Q: How can a binder cover a site that mixes exposed aromatic and aliphatic side chains with scattered charges? The target is an Apea-like HEPN domain-containing protein from a Chloroflexota bacterium, and its partner is a 94-residue minibinder.

Target: MVWINYKIFTKTWLQRAERGKEYIDDGDRFISLWIAFNGWMKGKFGEAVKDSTLVKRVKESGEIQQKFEDMKNNERFVALLKKLSKYTVTDMRYPNDSCRSKGYGGNLASLMDVIYQVRCNLFHGRKDVEGDQKDIELVSLSYQILLLLLKECLGSQRGAKPLLQKLPLPLSKGKGIQGIGLII

Starting binder: NLSNWKKVSPKDVDPEIIKSVLEKAGVDPKDVAKLEIFAHKNFLVFAIKTKDGDPYVAIVMQLPDGELVGWVQDYDGTDEEFKFFVKKIMKLLQ

This is the structural model for those sequences.
């Protein structure tokens, strides 16, 4: 059983995030993108590593730091970062503690702090993107910035088998080798 | 609406798949307190709770050539938040 192919998993979830118009919610698009990004981070830094540690490894990576600096030549990326800099993200576990709020400060580390805090708030159901315009904009900006960053980190997928040719067959009802295993 | 997902007994899932999910979570099988498995299309979704109360969600996806790929995510939240997050994952996979 081939278990570890985070490149395929990442690409699958990236495609879902980009094609997810039918699933509508900006929070759901961000969650799908985060799953893709998490798959990539696990492929790079270790499979049994918690999200908080993976994000720390991203912040400490000289390779990723260089990619981030190179992206400052991209006008769209810079425009998104400038918009993000107008906001702070509340830590919704401690909403009255402004010292725990995260803001983009011009570097990769502060960017990742903002994006990770948006992920934490959404994963815990503590933020609803329907009723607060600030939260809607923060999620949309975080989505677009993370999308561009992830694509830069993936770089060229040269020579890889096309993921769409391997992408999912329905797991039909029926029995695998072990009865009703994976298929149902 | 998650009506197309079927809850399956762990007894009906290939033990090697369950073993692989637990290895990727870093969870000893003896430390598992609760294991729920849901199936739809080419996906299995696992909701795992350890005896220490640590929750994990996993996705196992079958590729067109029959190979399996998986993803495991640790979760830090209440039982009610975890149930909601598992359902969110299942909804995203529809």
């Amino acid at each position: 059983m081939v278990w570890i192919n985070y490149k395929i998993f990442t690409k699958t979830w990236l495609q879902r995030a980009e094609r997810g118009k039918e699933y509508i919610d900006d929070g759901d698009r961000f969650i799908s993108l985060w799953i893709a990004f998490n798959g990539w981070m696990k492929g790079k830094f270790g499979e049994a590593v918690k999200d908080s540690t993976l994000v720390k490894r991203v912040k400490e990576s000289g390779e990723i730091q260089q990619k981030f600096e190179d992206m400052k030549n991209n006008e769209r990326f810079v425009a998104l970062l400038k918009k993000l800099s107008k906001y702070t993200v509340t830590d919704m576990r401690y909403p009255n503690d402004s010292c725990r709020s995260k803001g983009y400060g011009g570097n990769l580390a502060s960017l990742m702090d903002v994006i990770y805090q948006v992920r934490c708030n959404l994963f815990h159901g503590r933020k609803d993107v329907e009723g607060d315009q600030k939260d809607i904009e923060l999620v949309s900006l975080s989505y677009q910035i993370l999308l561009l960053l992830l694509k830069e980190c993936l770089g060229s997928q040269r020579g890889a088998k096309p993921l769409l040719q391997k992408l999912p067959l329905p797991l039909s009802k029926g029995k695998g080798i072990q009865g009703i295993g994976l298929i149902i | 609406n998650l009506s197309n997902w079927k809850k399956v007994s762990p007894k009906d899932v290939d033990p090697e798949i369950i073993k692989s999910v637990l290895e990727k979570a870093g969870v000893d099988p003896k430390d598992v307190a609760k294991l729920e498995i849901f199936a739809h299309k080419n996906f299995l979704v696992f909701a795992i709770k350890t005896k220490d109360g640590d929750p994990y969600v996993a996705i196992v996806m079958q590729l067109p050539d029959g190979e399996l790929v998986g993803w495991v995510q640790d979760y830090d939240g209440t039982d009610e938040e975890f149930k909601f997050f598992v359902k969110k994952i299942m909804k995203l996979l529809q």

A: It has to shield greasy surfaces while leaving charges with water or a partner. Every structure and binding effect here is computed, not measured. The starting binder is the first reference, and replacements are kept only when a variant improves on the reference.

Q: Binder K24, in helix 1, lies against target W3 and forms a salt bridge with E47, while binder L93, in helix 2, meets target W13. How would binding shift with K24S/L93E?

A: It would likely weaken. E93 keeps target W13 and pairs with R16, but S24 loses the W3 contact and the bridge, and the binder shifts. Those losses may outweigh the new pairing, though either replacement could be responsible.

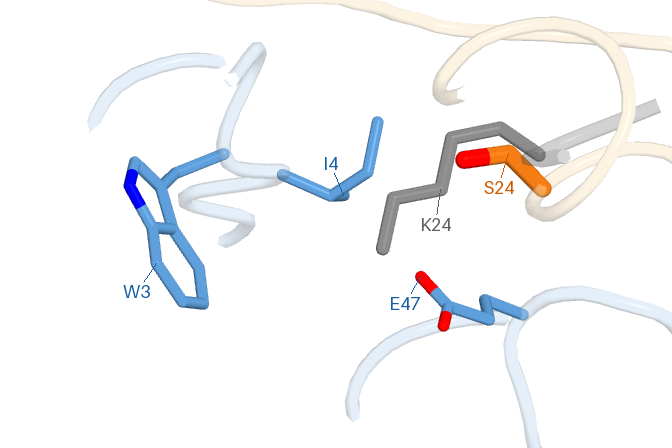
K24S near target W3, I4 and E47, with the old side chain gray, the new one orange and target residues blue. Throughout, dashed lines are the polar contacts of just the one model drawn; the text counts only contacts that most of the models share.

Q: Binder Q62, in strand 3, touches target L171, and binder L68, in strand 4, touches target M1. Does Q62M/L68I leave affinity intact?

A: Yes, predicted affinity is intact. M62 meets target P170 instead, while I68 keeps M1 and hydrogen-bonds to V2, backbone to backbone. These look like roughly even trades.

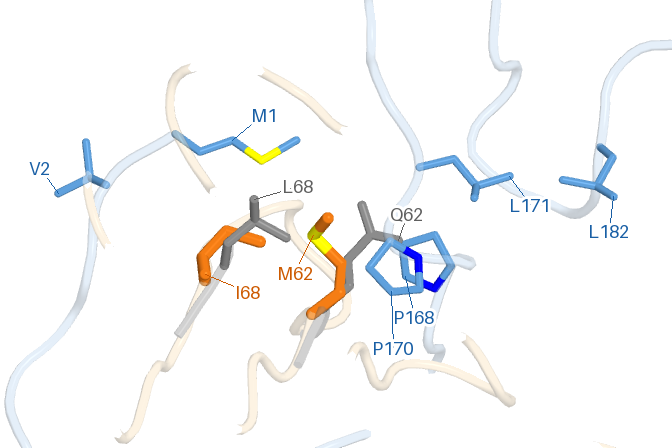
Q62M/L68I with target M1, V2, P170 and L171.

Q: Binder L44, in strand 2, grazes target L171 and I184. What happens to affinity with L44Q?

A: It is expected to hold steady. Glutamine finds no lasting partner, and the leucine probably contributes little.

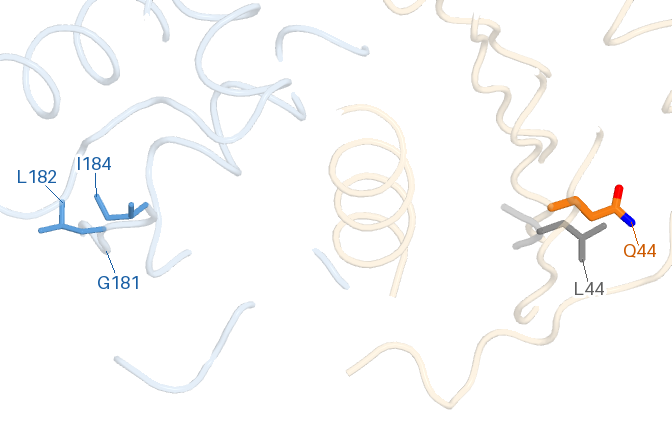
L44Q with target G181, L182 and I184.

Q: Binder G70, in strand 4, skims target W3 and Y6. Binder E81, in helix 2, rests on target H124 and pairs with R126. How would binding respond to G70V/E81T?

A: It would likely weaken greatly. The binder cannot be placed reliably, so no contacts explain this. Valine may crowd a spot that suits glycine, or losing the charge pair may matter.

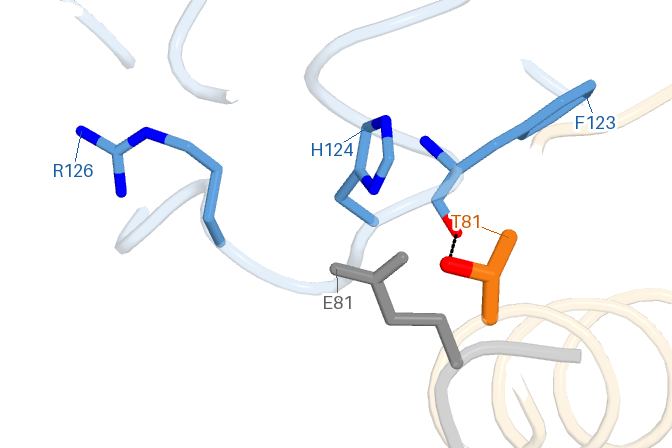
E81T with target F123, H124 and R126.

Q: Binder loop residue D12 brushes target G181. Does affinity survive D12R?

A: Yes, modelled affinity is about the same. R12 makes a backbone hydrogen bond with target I183, and binder L44 and L68 reach target I180. This end of the target may be too mobile to reward contact.

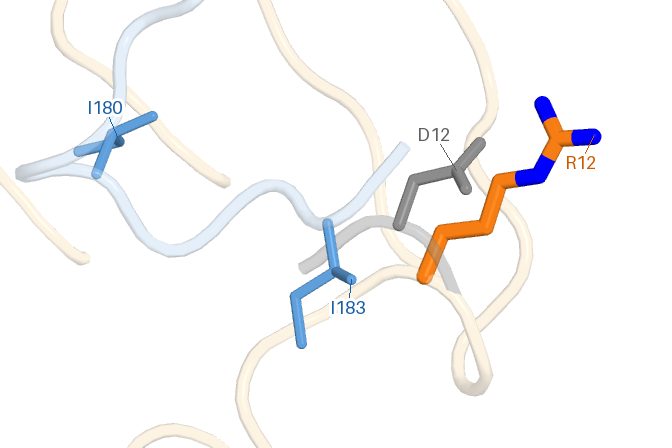
D12R with target I180 and I183.

Q: Binder V72, in strand 4, hydrogen-bonds through its backbone to target K42. What does V72T do to affinity?

A: Predicted affinity holds steady. Threonine keeps that bond and adds a side-chain bond to K42, which perhaps only repays the hydroxyl's lost contact with water.

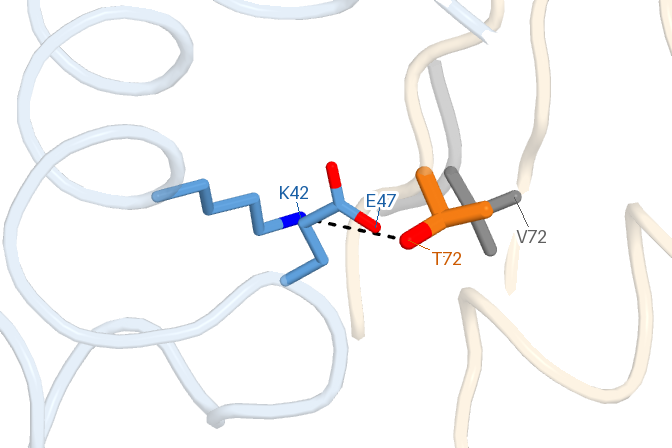
V72T with target K42 and E47.

Q: Binder loop residue K41 grazes target L171, and binder F85, in helix 2, leans on target F123. How would binding shift with K41M/F85W?

A: It would probably not shift. M41 has no stable partner. W85 keeps target F123 and adds I31, but binder Q73 leaves F123, so gains and losses may cancel.

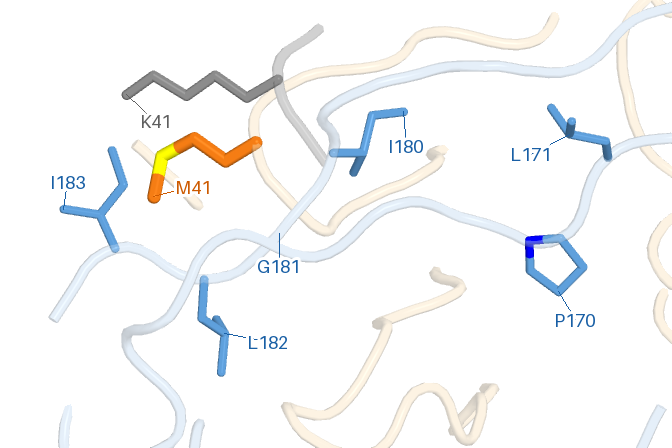
K41M with target P170, L171 and I180.

Q: Binder loop residue N42 sits against target L171. Does N42V preserve affinity?

A: Yes, computed affinity is about level. V42 meets target L167 instead, and binder D76 gains a salt bridge to target R119. The contacts don't explain why no benefit follows.

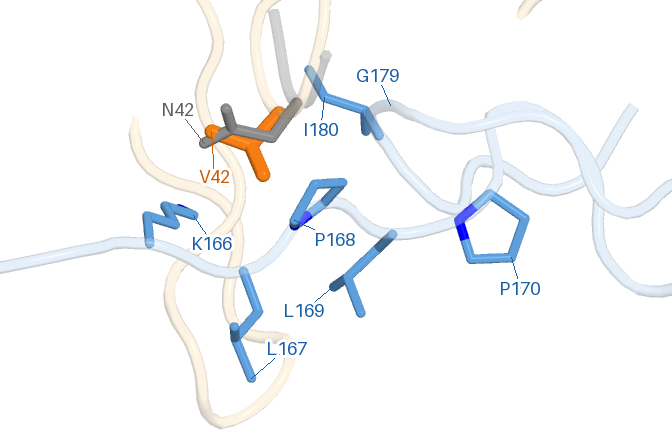
N42V with target L167, P168 and L169.

Q: Binder loop residue D14 has no regular target partner. What happens with D14E?

A: Affinity is predicted to stay level. Glutamate keeps the charge and only just reaches target S172, probably too lightly to matter.

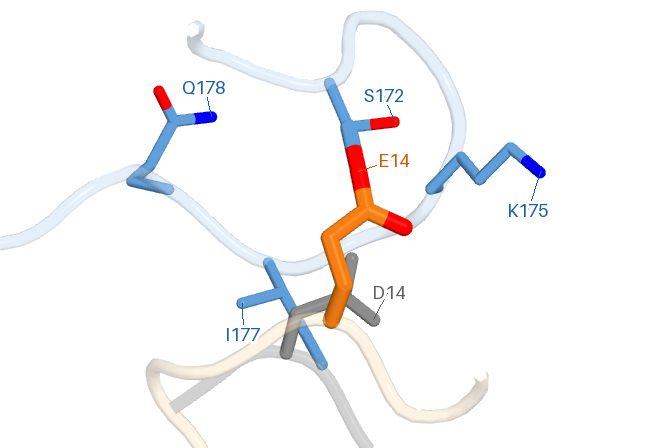
D14E with target S172, K175 and I177.

Q: Binder I89, in helix 2, lightly touches target I35. How would binding change with I89M?

A: Probably very little. Methionine settles more fully against I35, but exchanging one hydrophobic side chain for another seems to add little here.

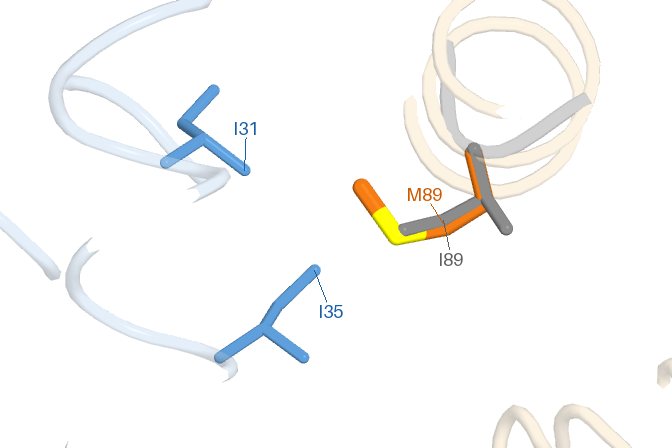
I89M with target I31 and I35.

Q: Binder E81 engages target H124 and R126. Binder L92, also in helix 2, nestles among target W13, D28 and I31, its backbone bonded to R16. Does E81L/L92A leave affinity intact?

A: No, predicted affinity drops sharply, and the starting binder remains the reference. L81 keeps target H124 but loses the salt bridge, A92 merely skims target R16, Y23 and S32, and the binder moves. Lost charge, lost bulk or both may unseat the helix.

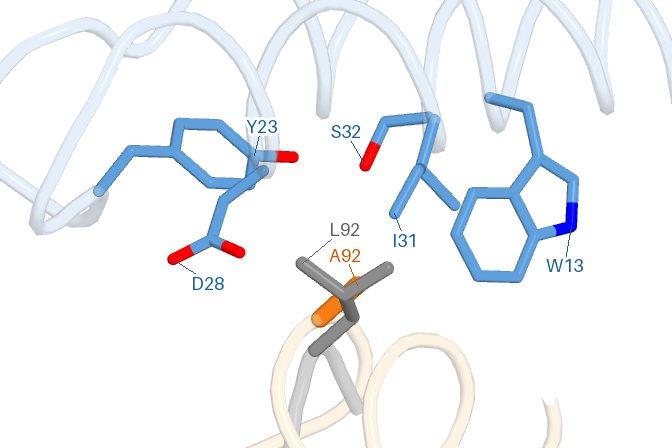
L92A with target W13, Y23, D28, I31 and S32.

Q: In binder strand 4, E67 touches target V2, and V72 has its backbone bond to target K42. What happens to affinity with E67S/V72A?

A: Predicted affinity rises greatly, and this variant becomes the reference. S67 contacts target V2 and I4, while A72 keeps the K42 bond. Binder L68 gains backbone pairing with target V2, and both it and binder I17 now meet target W3, although binder V21 and Q73 lose contacts. Smaller side chains may let strand 4 fit better along the target's strand, but neither replacement can be credited alone.

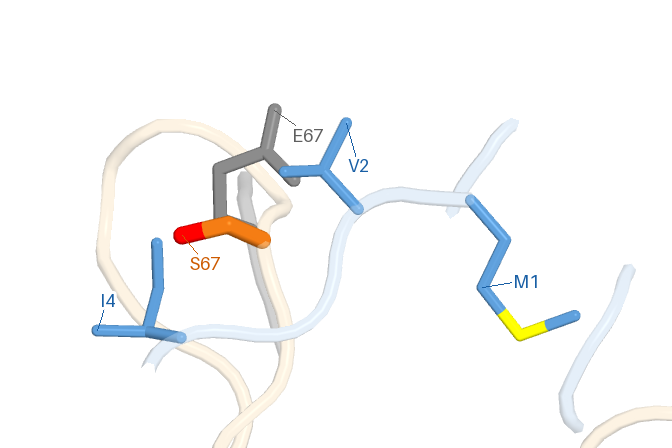
E67S with target M1, V2 and I4.

Q: Binder L68 now covers target M1 and W3 and pairs with the backbone of V2 and I4. Binder loop residue D76 hydrogen-bonds to target R93 and H124 and forms a salt bridge with R119. How would binding shift with L68S/D76V?

A: It would likely weaken greatly, so the reference stands. S68 only grazes the target's strand, V76 has just a backbone bond to H124, and the binder shifts, its I17 and V60 leaving target W3. Removing a hydrophobic anchor and removing a charge partner could each be costly.

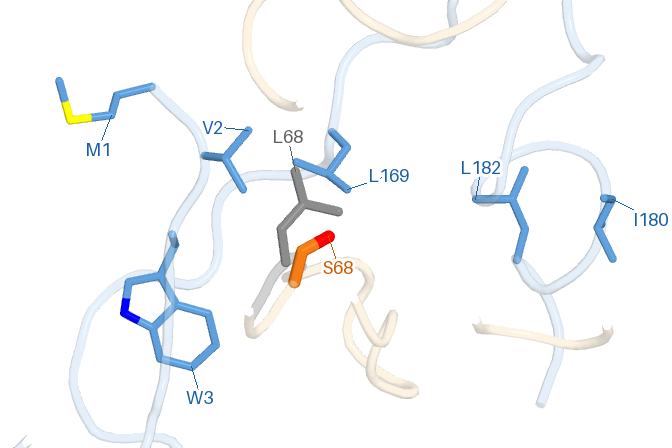
L68S with target M1, V2 and W3.

Q: Binder F84, in helix 2, rests against target G125. Does F84W leave affinity intact?

A: Predicted affinity actually increases, making this variant the reference. W84 spans target F123, H124 and G125, so the larger ring probably helps by covering more of that surface.

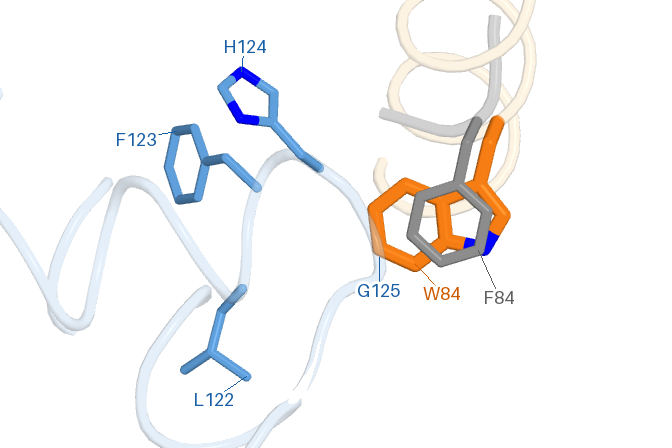
F84W with target L122, F123, H124 and G125.

Q: Binder loop residue P64 brushes target Q165, L167 and L169. What happens to affinity with P64I?

A: It is expected to hold steady, so proline stays. Isoleucine makes no persistent contact, suggesting that those light touches are dispensable.

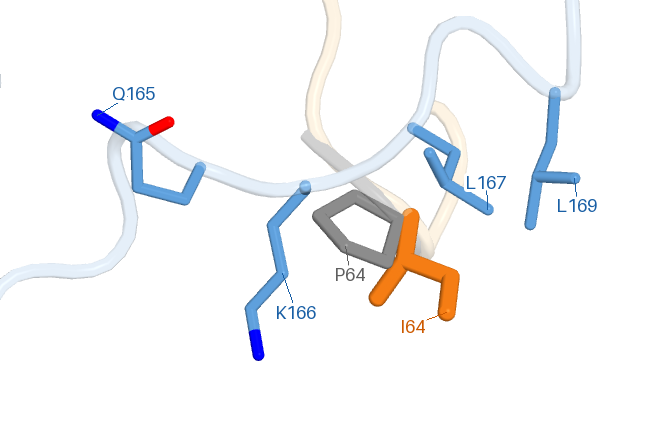
P64I with target Q165, L167 and L169.

Q: Which design is best overall?

A: The one carrying E67S/V72A/F84W, which has a confidently modelled interface and is predicted to bind far better than the start.

Its sequence: NLSNWKKVSPKDVDPEIIKSVLEKAGVDPKDVAKLEIFAHKNFLVFAIKTKDGDPYVAIVMQLPDGSLVGWAQDYDGTDEEFKWFVKKIMKLLQ

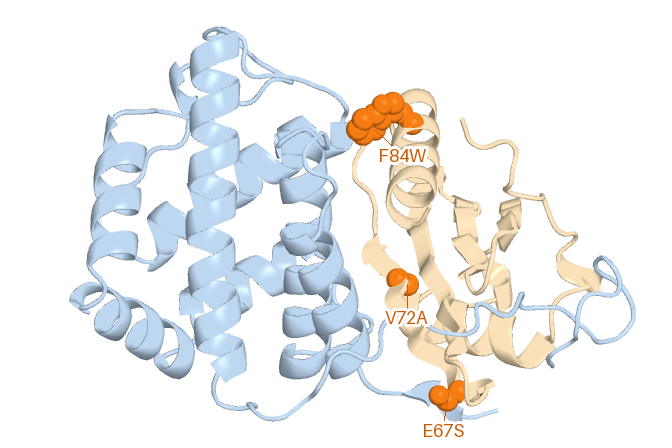
The whole final complex, with the target pale blue, the binder pale orange and side chains that differ from the start as orange spheres.

Q: What does this target want from a binder?

A: The predictions favor a strand paired with target V2 and I4, with small side chains at binder 67 and 72, supported only as a pair, and a hydrophobic one at 68 covering target M1 and W3. Binder W71 lies against target Y6, F9 and I35, though no variant tests it.

On helix 2, they favor tryptophan at 84 over target F123 to G125. They also support keeping an acid at binder 81 for target R126, leucine at 92 for target W13 and I31, and a hydrophobic side chain at 93. Elsewhere, binder K24 and D76 complement target charges. Apart from 84, these preferences are inferred from paired replacements.

The predictions argue against shrinking those hydrophobic anchors, removing those charges and possibly adding bulk at binder G70. Extra contacts with the target's C-terminal loop bring no clear predicted gain.